Interviewer: What is the target, and what is being designed against it?

Designer: The target is 8-oxo-dGTP diphosphatase from the Terrabacteria group, an enzyme that breaks down an oxidized DNA building block before it can be copied into DNA. The binder is a minibinder of 73 residues. Every structure here is a model, and every verdict on binding is a prediction drawn from the modeled interface, not a measurement.

Interviewer: Here are the two starting sequences, each numbered from its first residue.
Target sequence: MQGYNLVAVFSADGQKMLMCRRIKDPYKGLKNFVGGKIEAGENGVDAAYRELFEETGITREDIALVHLMDFTYPLDPCYVEVYAGQLKRDVPINGEENPLFWSGLDSDFFDMRQYAGEGNIGHIMEHIKLNYDKIFLTKGKFK
Starting binder sequence: MEKIDEEDLPEEILSILKKNGDNGRFRFEPDDTEYILHVLIYKTDEDTVDVKIAFLTEDGRITVMKFRIYLNQ

Computed backbone of the complex, before any changes:
């Protein structure tokens, strides 16, 4: 079964998250988290750090990723591992595949006309809220 | 995409599909089935509908079922 990942990165001040715009189908034109395929023989956390570095230039020194949740697609079949973390300090971001941008946190993340995954980004944001203390380094509260 | 005949769907899913008709895309969370998180319905042509169902499984994962329904069969 092919595995994929998504990586939610929060800015050092906790006010924004890193997203990309899809330039190819599926979900062309929609916002998504960075991520990609888990390679044969690769463990999931290593794949998450590798994809994050390849797509953004963010390194293991910049962020500690938490394995947040999984989506399973029995009929495809495939699965998606979701990771999240907050940058220890803001760093330059280098996007080569999809355009990258910092997005605010006040949005309807279930809106399928804006976000890839037919509501999955909304479920991810709900799980991030429930796991705030594991993900965020600062003492502020995610709204 | 997996293809499933209308008669093979759970009655809860059939009820949701029939209530909301065949126009456009719909997102809703059924109140009576607490393990179903949402259902999305896309009419792809006059006789076919694509469906995504997301629900929480006992192992704490979100399971997503995507399939196509033929309405006039």
């Amino acid at each position: 079964m092919q595995g994929y990942n998504l990586v939610a990165v929060f800015s050092a001040d906790g006010q924004k998250m890193l997203m990309c715009r899809r330039i190819k189908d599926p979900y062309k034109g929609l916002k998504n988290f960075v991520g990609g395929k888990i390679e044969a023989g690769e463990n999931g956390v290593d794949a998450a750090y590798r994809e994050l570095f390849e797509e953004t230039g963010i390194t293991r020194e910049d962020i500690a990723l938490v394995h947040l949740m999984d989506f399973t697609y029995p009929l495809d079949p495939c699965y998606v591992e979701v990771y999240a973390g907050q940058l220890k300090r803001d760093v330059p971001i280098n996007g080569e595949e999809n355009p990258l941008f910092w997005s605010g946190l006040d949005s309807d993340f279930f809106d399928m006309r804006q976000y890839a995954g037919e509501g999955n980004i909304g479920h991810i944001m709900e799980h991030i809220k429930l796991n705030y203390d594991k993900i965020f380094l600062t003492k502020g509260k995610f709204k | 995409m997996e293809k499933i005949d209308e008669e093979d769907l759970p009655e809860e899913i059939l009820s949701i599909l029939k209530k909301n008709g065949d126009n456009g895309r719909f997102r809703f969370e059924p109140d009576d089935t607490e393990y179903i998180l949402h259902v999305l319905i896309y009419k792809t042509d006059e006789d076919t509908v694509d469906v995504k169902i997301a629900f929480l499984t006992e192992d704490g994962r979100i399971t997503v079922m995507k399939f196509r329904i033929y309405l006039n069969q």
Where on the target is the site?

Designer: It combines a strand, a helix and nearby loops. The target's strand M69 to Y73 runs into a loop with P74 and L75. Its helix offers N120, H123, E126 and H127, and the loops add F110, M112 and the stretch G117 to G119. So the surface mixes greasy side chains, histidines and acids. The starting binder has no confidently predicted placement on it.

Interviewer: The first variant is R25A/K66Q, on binder strands 2 and 5. Both edits remove a positive charge. How does it fare?

Designer: It is predicted to bind worse, so the starting sequence remains the parent sequence. Neither it nor the variant has a reliable modeled placement, so there are no contacts to compare at either position. The contacts can't explain the drop, and the two edits can't be told apart.

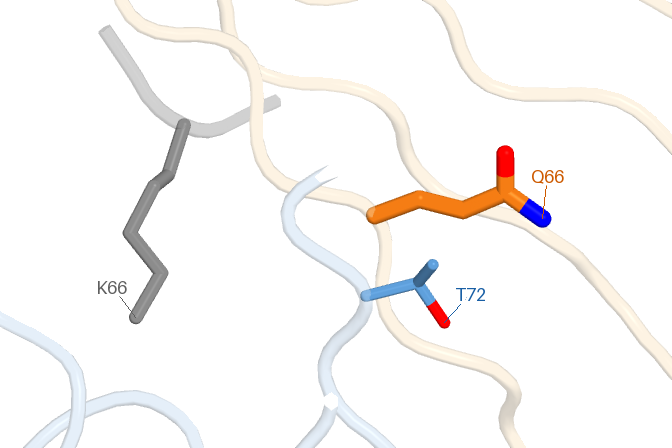
K66Q in close-up near target residue T72, with the old binder laid onto the new pose; the old side chain is gray, the new one orange and the target blue. These views use one predicted model apiece and draw its polar contacts as dashes; the text counts only contacts that most of the models share.

Interviewer: Next is L40F/I62V. L40F puts an aromatic ring on strand 3, and I62V trims a greasy side chain on strand 5.

Designer: Predicted binding is improved, and both edits carry forward into the parent sequence. The binder now has a confident modeled placement. F40 lies against the target's F110, M112, E118, G119 and H123. V62 pairs with D70 and T72 through backbone hydrogen bonds, while its side chain rests on F71. A broad aromatic ring plausibly suits the greasy patch around F110 and M112, but the edits arrive together, so neither earns the credit alone.

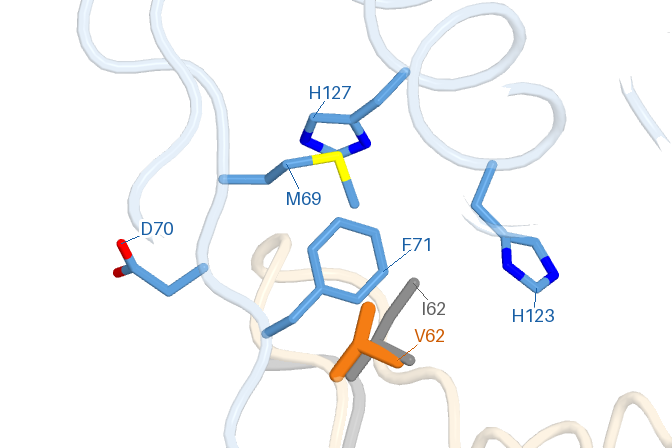
I62V in close-up, with target residues M69, D70, F71, H123 and H127.

Interviewer: F40E then swaps that ring on strand 3 for an acid. What happens?

Designer: It is strongly disfavored by the calculation, and F40 stays. The parent sequence has the ring against F110, M112, E118, G119 and H123; with E40 the confident placement is gone altogether. This is a single edit, so the loss belongs to it. The likely reason is that a charged side chain is a poor match for F110 and M112, and it would also bring a negative charge towards the target's own acid, E118.

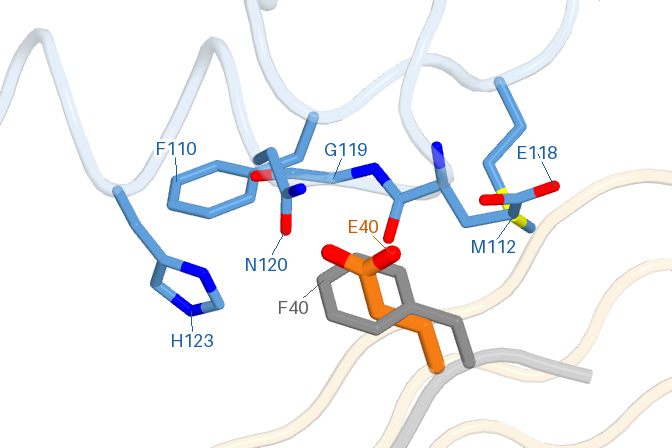
F40E in close-up, laid onto the earlier design's pose, with target residues F110, M112, E118, G119, N120 and H123.

Interviewer: Y42L is also on strand 3, two residues along. It replaces a ring that carries a hydroxyl with a smaller, purely greasy side chain.

Designer: This one is computed to be highly favorable, a large gain, and L42 joins the parent sequence. Oddly, the contact list gets shorter. Y42 touches M112 and E118 and hydrogen-bonds to E118, whereas L42 keeps only the packing against E118. The contacts therefore don't account for the gain. What the result does show is that a hydrogen bond to E118 from this position is not needed for a better prediction.

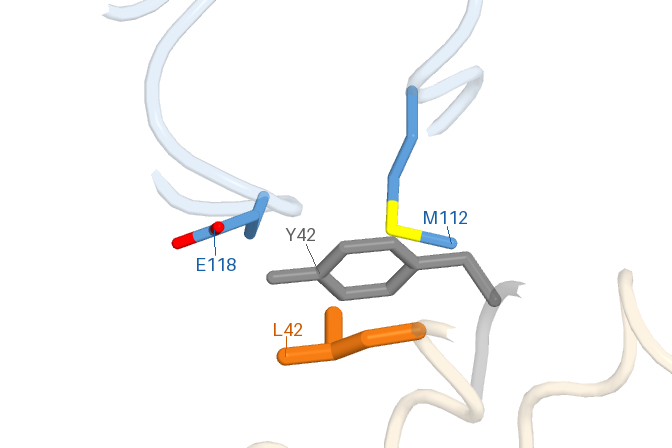
Y42L in close-up, with target residues M112 and E118.

Interviewer: Now N23Y/L56E. Strand 2 gets an aromatic residue, and strand 4 trades a greasy side chain for an acid.

Designer: The pair is predicted to boost binding, and both edits are kept. N23 has no steady contact, while Y23 packs against F110. L56 packs on H123; E56 instead hydrogen-bonds to H123 and H127 and rests on H127. V62 also picks up H123. There are losses too: H38 leaves F110, F40 leaves H123, and G60 drops a backbone hydrogen bond with D70. An acid facing two histidines is a sensible polar match, though the gain can't be divided between the two edits.

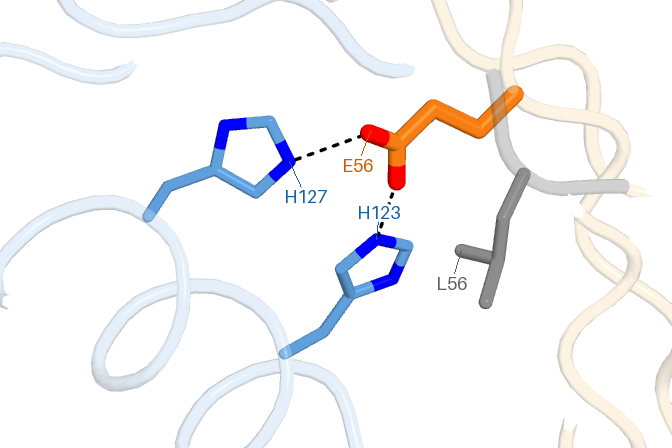
L56E in close-up, with target residues H123 and H127.

Interviewer: Y23F keeps the new ring on strand 2 but removes its hydroxyl. Does that matter?

Designer: Predicted binding is reduced, so Y23 stays. The ring packs on F110 either way, and no contact of the tyrosine hydroxyl with the target is seen, so the position itself offers no clear reason. The differences lie elsewhere. H38 switches its hydrogen bond from H123 to E126, L42 loses M112, and K52 loses its hydrogen bond to the backbone of G117. Those shifts go along with the drop, but they don't prove its cause.

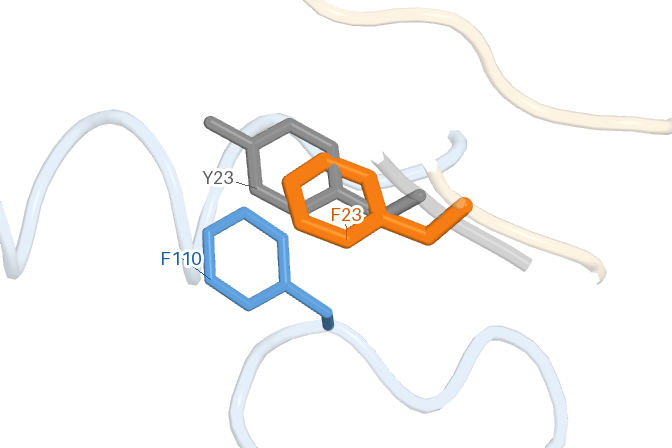
Y23F in close-up, with target residue F110.

Interviewer: E7K/D45K reverses two charges, from acid to lysine, both in binder loops.

Designer: Predicted binding is essentially unchanged, and the parent sequence stands. Neither position has a steady target contact before or after. That fits the result: a charge that meets nothing on the target has little to change at the interface.

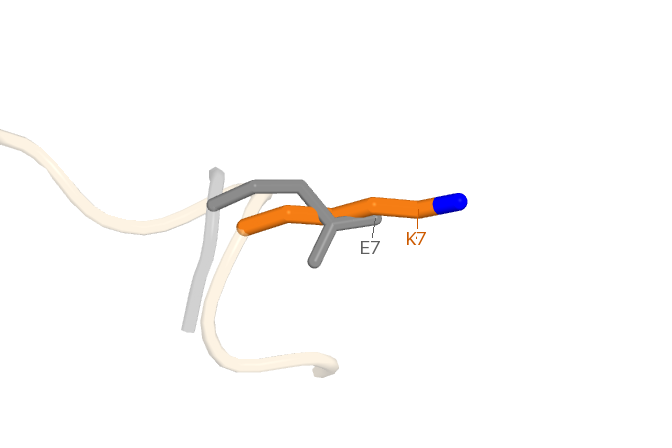
E7K in close-up, with no target residue close enough to be drawn.

Interviewer: A54N sits on strand 4, beside the helix. A tiny side chain becomes a polar one.

Designer: The calculation sees no real difference, so A54 remains. That is instructive, because the contacts look richer. A54 only grazes H123, while N54 packs on it and hydrogen-bonds to both N120 and H123. A possible reason is that a polar side chain gives up contact with water to make those bonds, which cancels the benefit. More hydrogen bonds do not guarantee a better prediction.

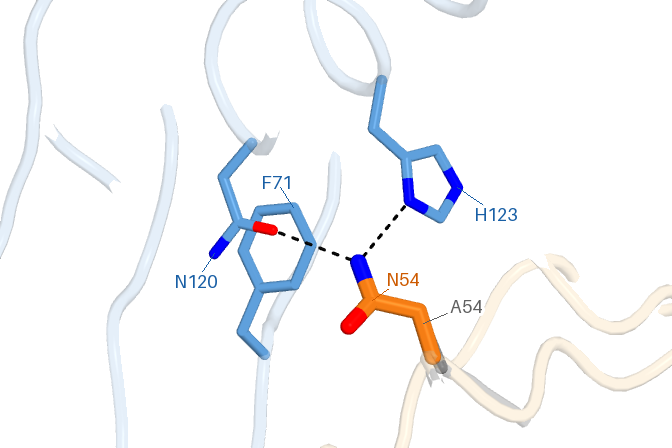
A54N in close-up, with target residues F71, N120 and H123.

Interviewer: K52L/E56T/V62A changes three residues at once: a lysine and an acid on strand 4, and a valine on strand 5.

Designer: It is predicted to bind far worse, and all three edits are dropped. In the parent sequence, K52 hydrogen-bonds to N120 and to the backbone of G117 and E118, and packs on E118. E56 hydrogen-bonds to H123 and H127. V62 pairs with D70 and T72 through its backbone and packs on F71 and H123. The variant has no confident placement, so none of this can be relied on any more. Losing a charge at two polar spots and bulk at a greasy one plausibly adds up, but the share of each edit is unknown.

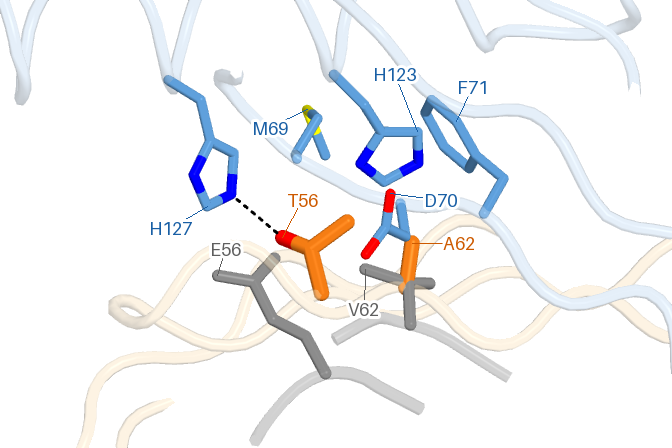
V62A and E56T in close-up, with target residues M69, D70, F71, H123 and H127.

Interviewer: R61K swaps one positive side chain for another on strand 5.

Designer: Predicted binding holds level, and R61 stays for now. R61 makes only slight contact with D70, whereas K61 forms a salt bridge with it, and the neighboring G60 regains its backbone hydrogen bond with D70. Both side chains carry the positive charge that suits an acid, which may be why the exchange is neutral despite the tidier contacts.

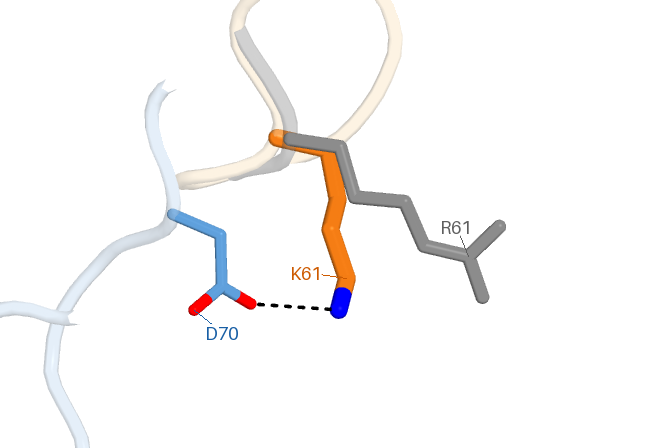
R61K in close-up, with target residue D70.

Interviewer: E2L/R61K/K66P brings that lysine back alongside two other edits. E2L turns an acid on strand 1 greasy, and K66P puts a proline on strand 5.

Designer: The combination is favored by the calculation, and all three edits enter the parent sequence. Residue 2 packs on L75 as either glutamate or leucine. K66 gives up a salt bridge with E118, and P66 packs on L75 instead. K61 again pairs with D70, and G60 regains its backbone bond there. R61K alone leaves the prediction level, so the gain probably comes from E2L, K66P or the combination. Greasy side chains beside L75 are a reasonable explanation.

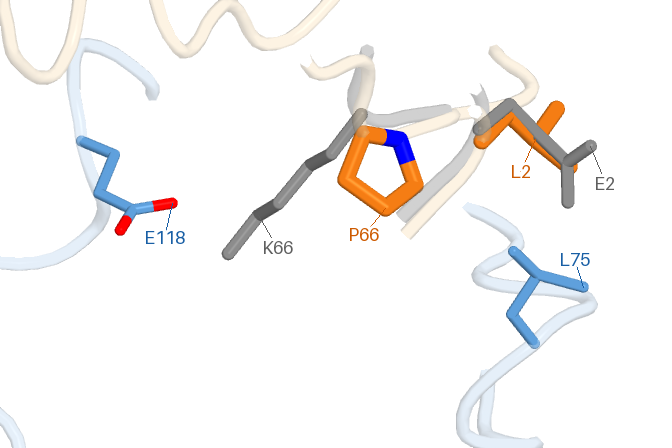
E2L and K66P in close-up, with target residues L75 and E118.

Interviewer: S15K/H38Y adds a lysine on helix 1 and exchanges a histidine for a tyrosine on strand 3.

Designer: It comes out about even, so the parent sequence is retained. Residue 15 has no steady contact in either form. H38 packs on H123 and hydrogen-bonds to it; Y38 packs on F110 and H123 and hydrogen-bonds to E126, while L42 loses M112. One set of contacts seems to be traded for another of similar worth.

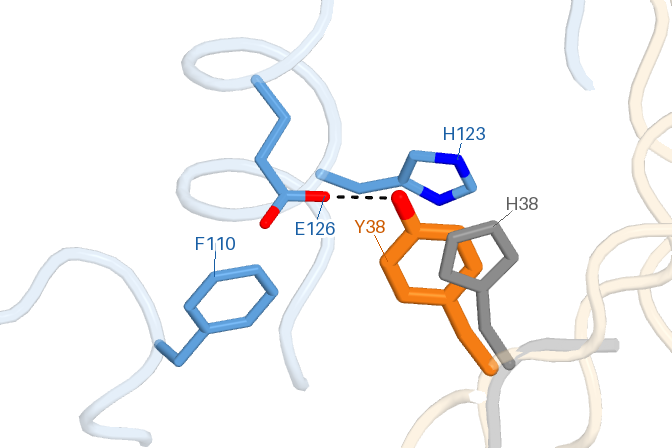
H38Y in close-up, in the variant with S15K, with target residues F110, H123 and E126.

Interviewer: H38Y/K43E tests the same tyrosine with a different partner, a charge reversal on strand 3.

Designer: Again there is no meaningful change, and neither edit is adopted. Y38 repeats its exchange, gaining F110 and a hydrogen bond to E126 in place of the one to H123. Residue 43 has no steady target contact as lysine or glutamate, which fits its apparent lack of influence.

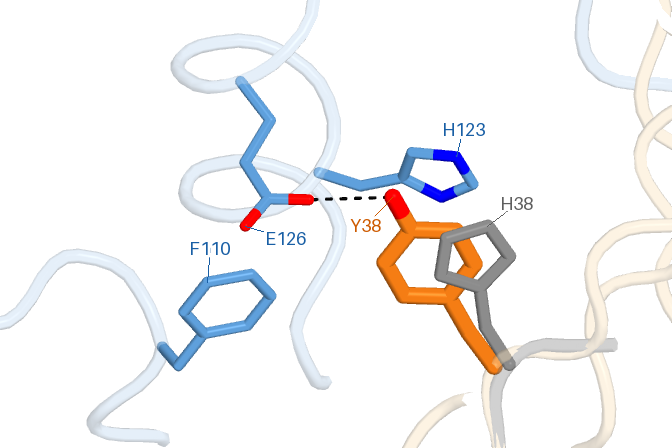
H38Y in close-up, in the variant with K43E, with target residues F110, H123 and E126.

Interviewer: M1L/P66L puts leucine at the start of the chain and in place of the proline on strand 5.

Designer: This variant is predicted to bind worse, so M1 and P66 stay. M1 brushes L75 and P66 packs on it, but neither leucine keeps a steady contact. The salt bridge between K61 and D70 also disappears. Lost contact at L75 is a plausible reason, and it shows that a greasy side chain is not enough if it fails to reach its partner. The two edits remain unseparated.

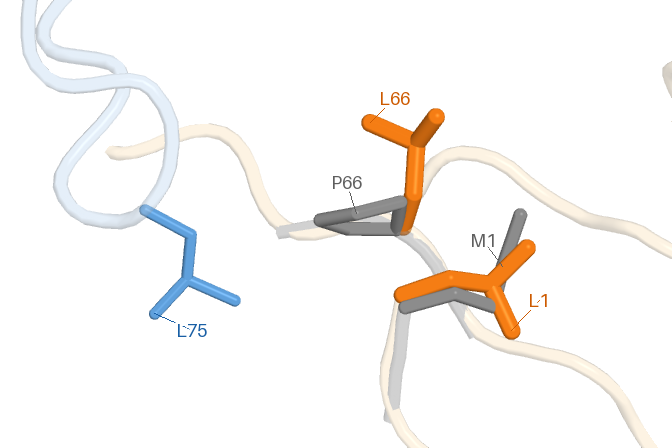
P66L and M1L in close-up, with target residue L75.

Interviewer: T33E/H38Y/A54N combines a loop acid with two edits already seen, the tyrosine on strand 3 and the asparagine on strand 4.

Designer: Predicted binding is flat once more, and nothing is carried over. E33 meets nothing steady, just like T33. Y38 packs on F110 and H123 but loses the hydrogen bond to H123. N54 again bonds to N120 and H123, V64 gains F71, and L42 loses M112. The extra contacts bring no net benefit, perhaps because the losses balance them.

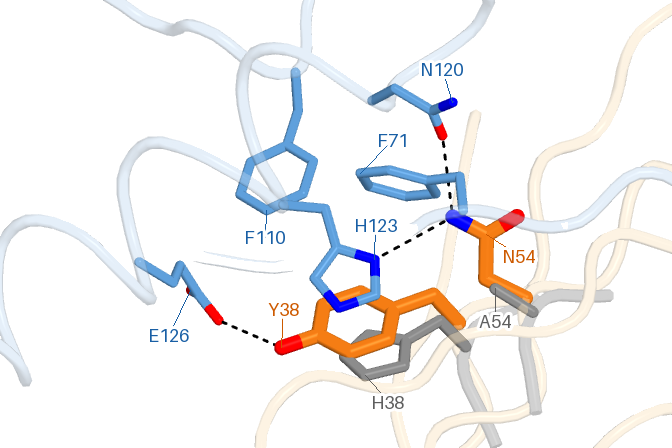
H38Y and A54N in close-up, with target residues F71, F110, N120, H123 and E126.

Interviewer: H38Y/F67Y pairs the tyrosine with a hydroxyl added to a ring near the end of strand 5.

Designer: The calculation rates it level with the parent sequence, which therefore stays as it is. Y38 gains F110, keeps its packing on H123 and loses the hydrogen bond there, while L42 loses M112. Residue 67 has no steady target contact with or without the hydroxyl.

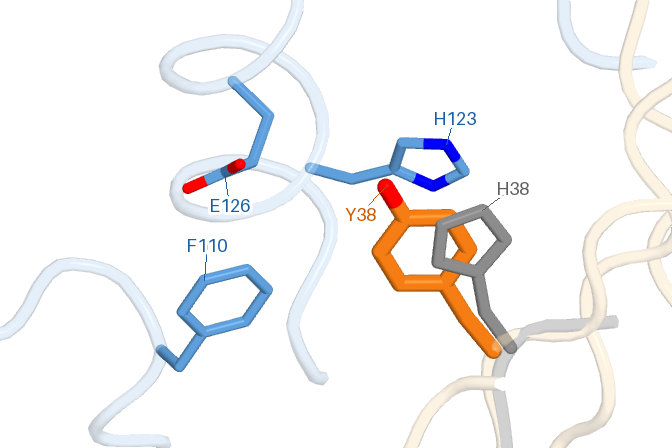
H38Y in close-up, in the variant with F67Y, with target residues F110, H123 and E126.

Interviewer: R25E/I41L reverses a charge on strand 2 and reshapes a greasy side chain on strand 3.

Designer: It is computed to be unfavorable, and both edits are rejected. R25 lightly touches E126, and E25 places a second negative charge close to that acid. Repulsion is the likely reason. Residue 41 only grazes M112 in either form, so it offers no visible explanation, though its share isn't isolated.

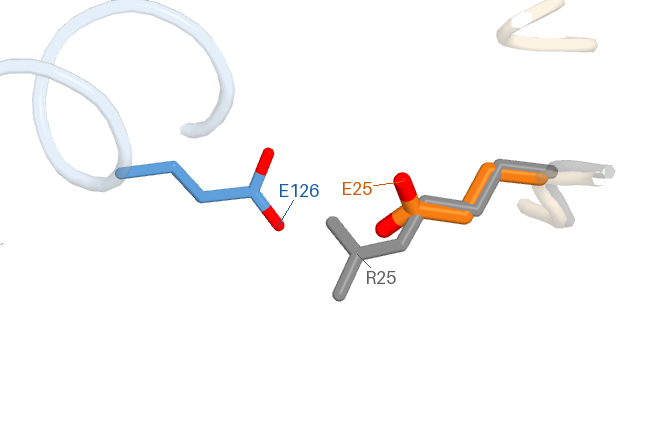
R25E in close-up, with target residue E126.

Interviewer: Which sequence stands as the overall best, then?

Designer: It is the parent sequence left after that last comparison, the one formed when E2L/R61K/K66P joins the earlier gains. It is predicted to bind far better than the starting design, with a confident modeled interface.
Final binder sequence: MLKIDEEDLPEEILSILKKNGDYGRFRFEPDDTEYILHVFILKTDEDTVDVKIAFETEDGKVTVMPFRIYLNQ

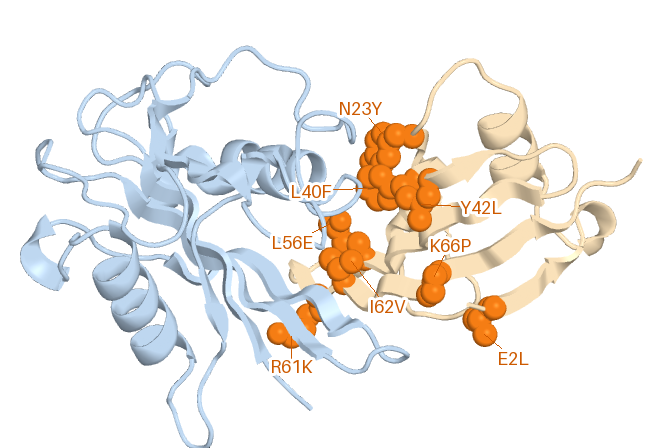
The whole final complex, with the target pale blue, the binder pale orange and the side chains that differ from the start shown as orange spheres.

Interviewer: What does this target want from a binder?

Designer: The predictions favor a greasy center with polar contacts around it. Position 40 is the clearest case: an aromatic ring against F110 and M112, and never an acid. Position 42 favors leucine over tyrosine, and position 23 favors tyrosine over phenylalanine, although the contacts explain neither preference well.

Around the helix, the predictions favor glutamate at 56 facing H123 and H127, and lysine at 52 reaching N120 and the loop at G117 and E118. Valine at 62 lies along the target strand. Replacing those three together is heavily penalized, so they are best kept, even though their separate weights are unknown.

At the edges, position 61 wants a positive charge near D70, and lysine or arginine will do. Near L75, leucine at 2 and proline at 66 belong to a favored combination, while leucine at 66 appears in a disfavored one. Arginine at 25 looks worth keeping: both variants that replace it fare worse, though each carries a second edit, and an acid there would face E126.

Position 38 accepts histidine or tyrosine, and 54 accepts alanine or asparagine, with no predicted gain from switching. The things to avoid are acids beside E118 or E126, greasy replacements that lose their contact, and the assumption that a longer list of contacts means better predicted binding.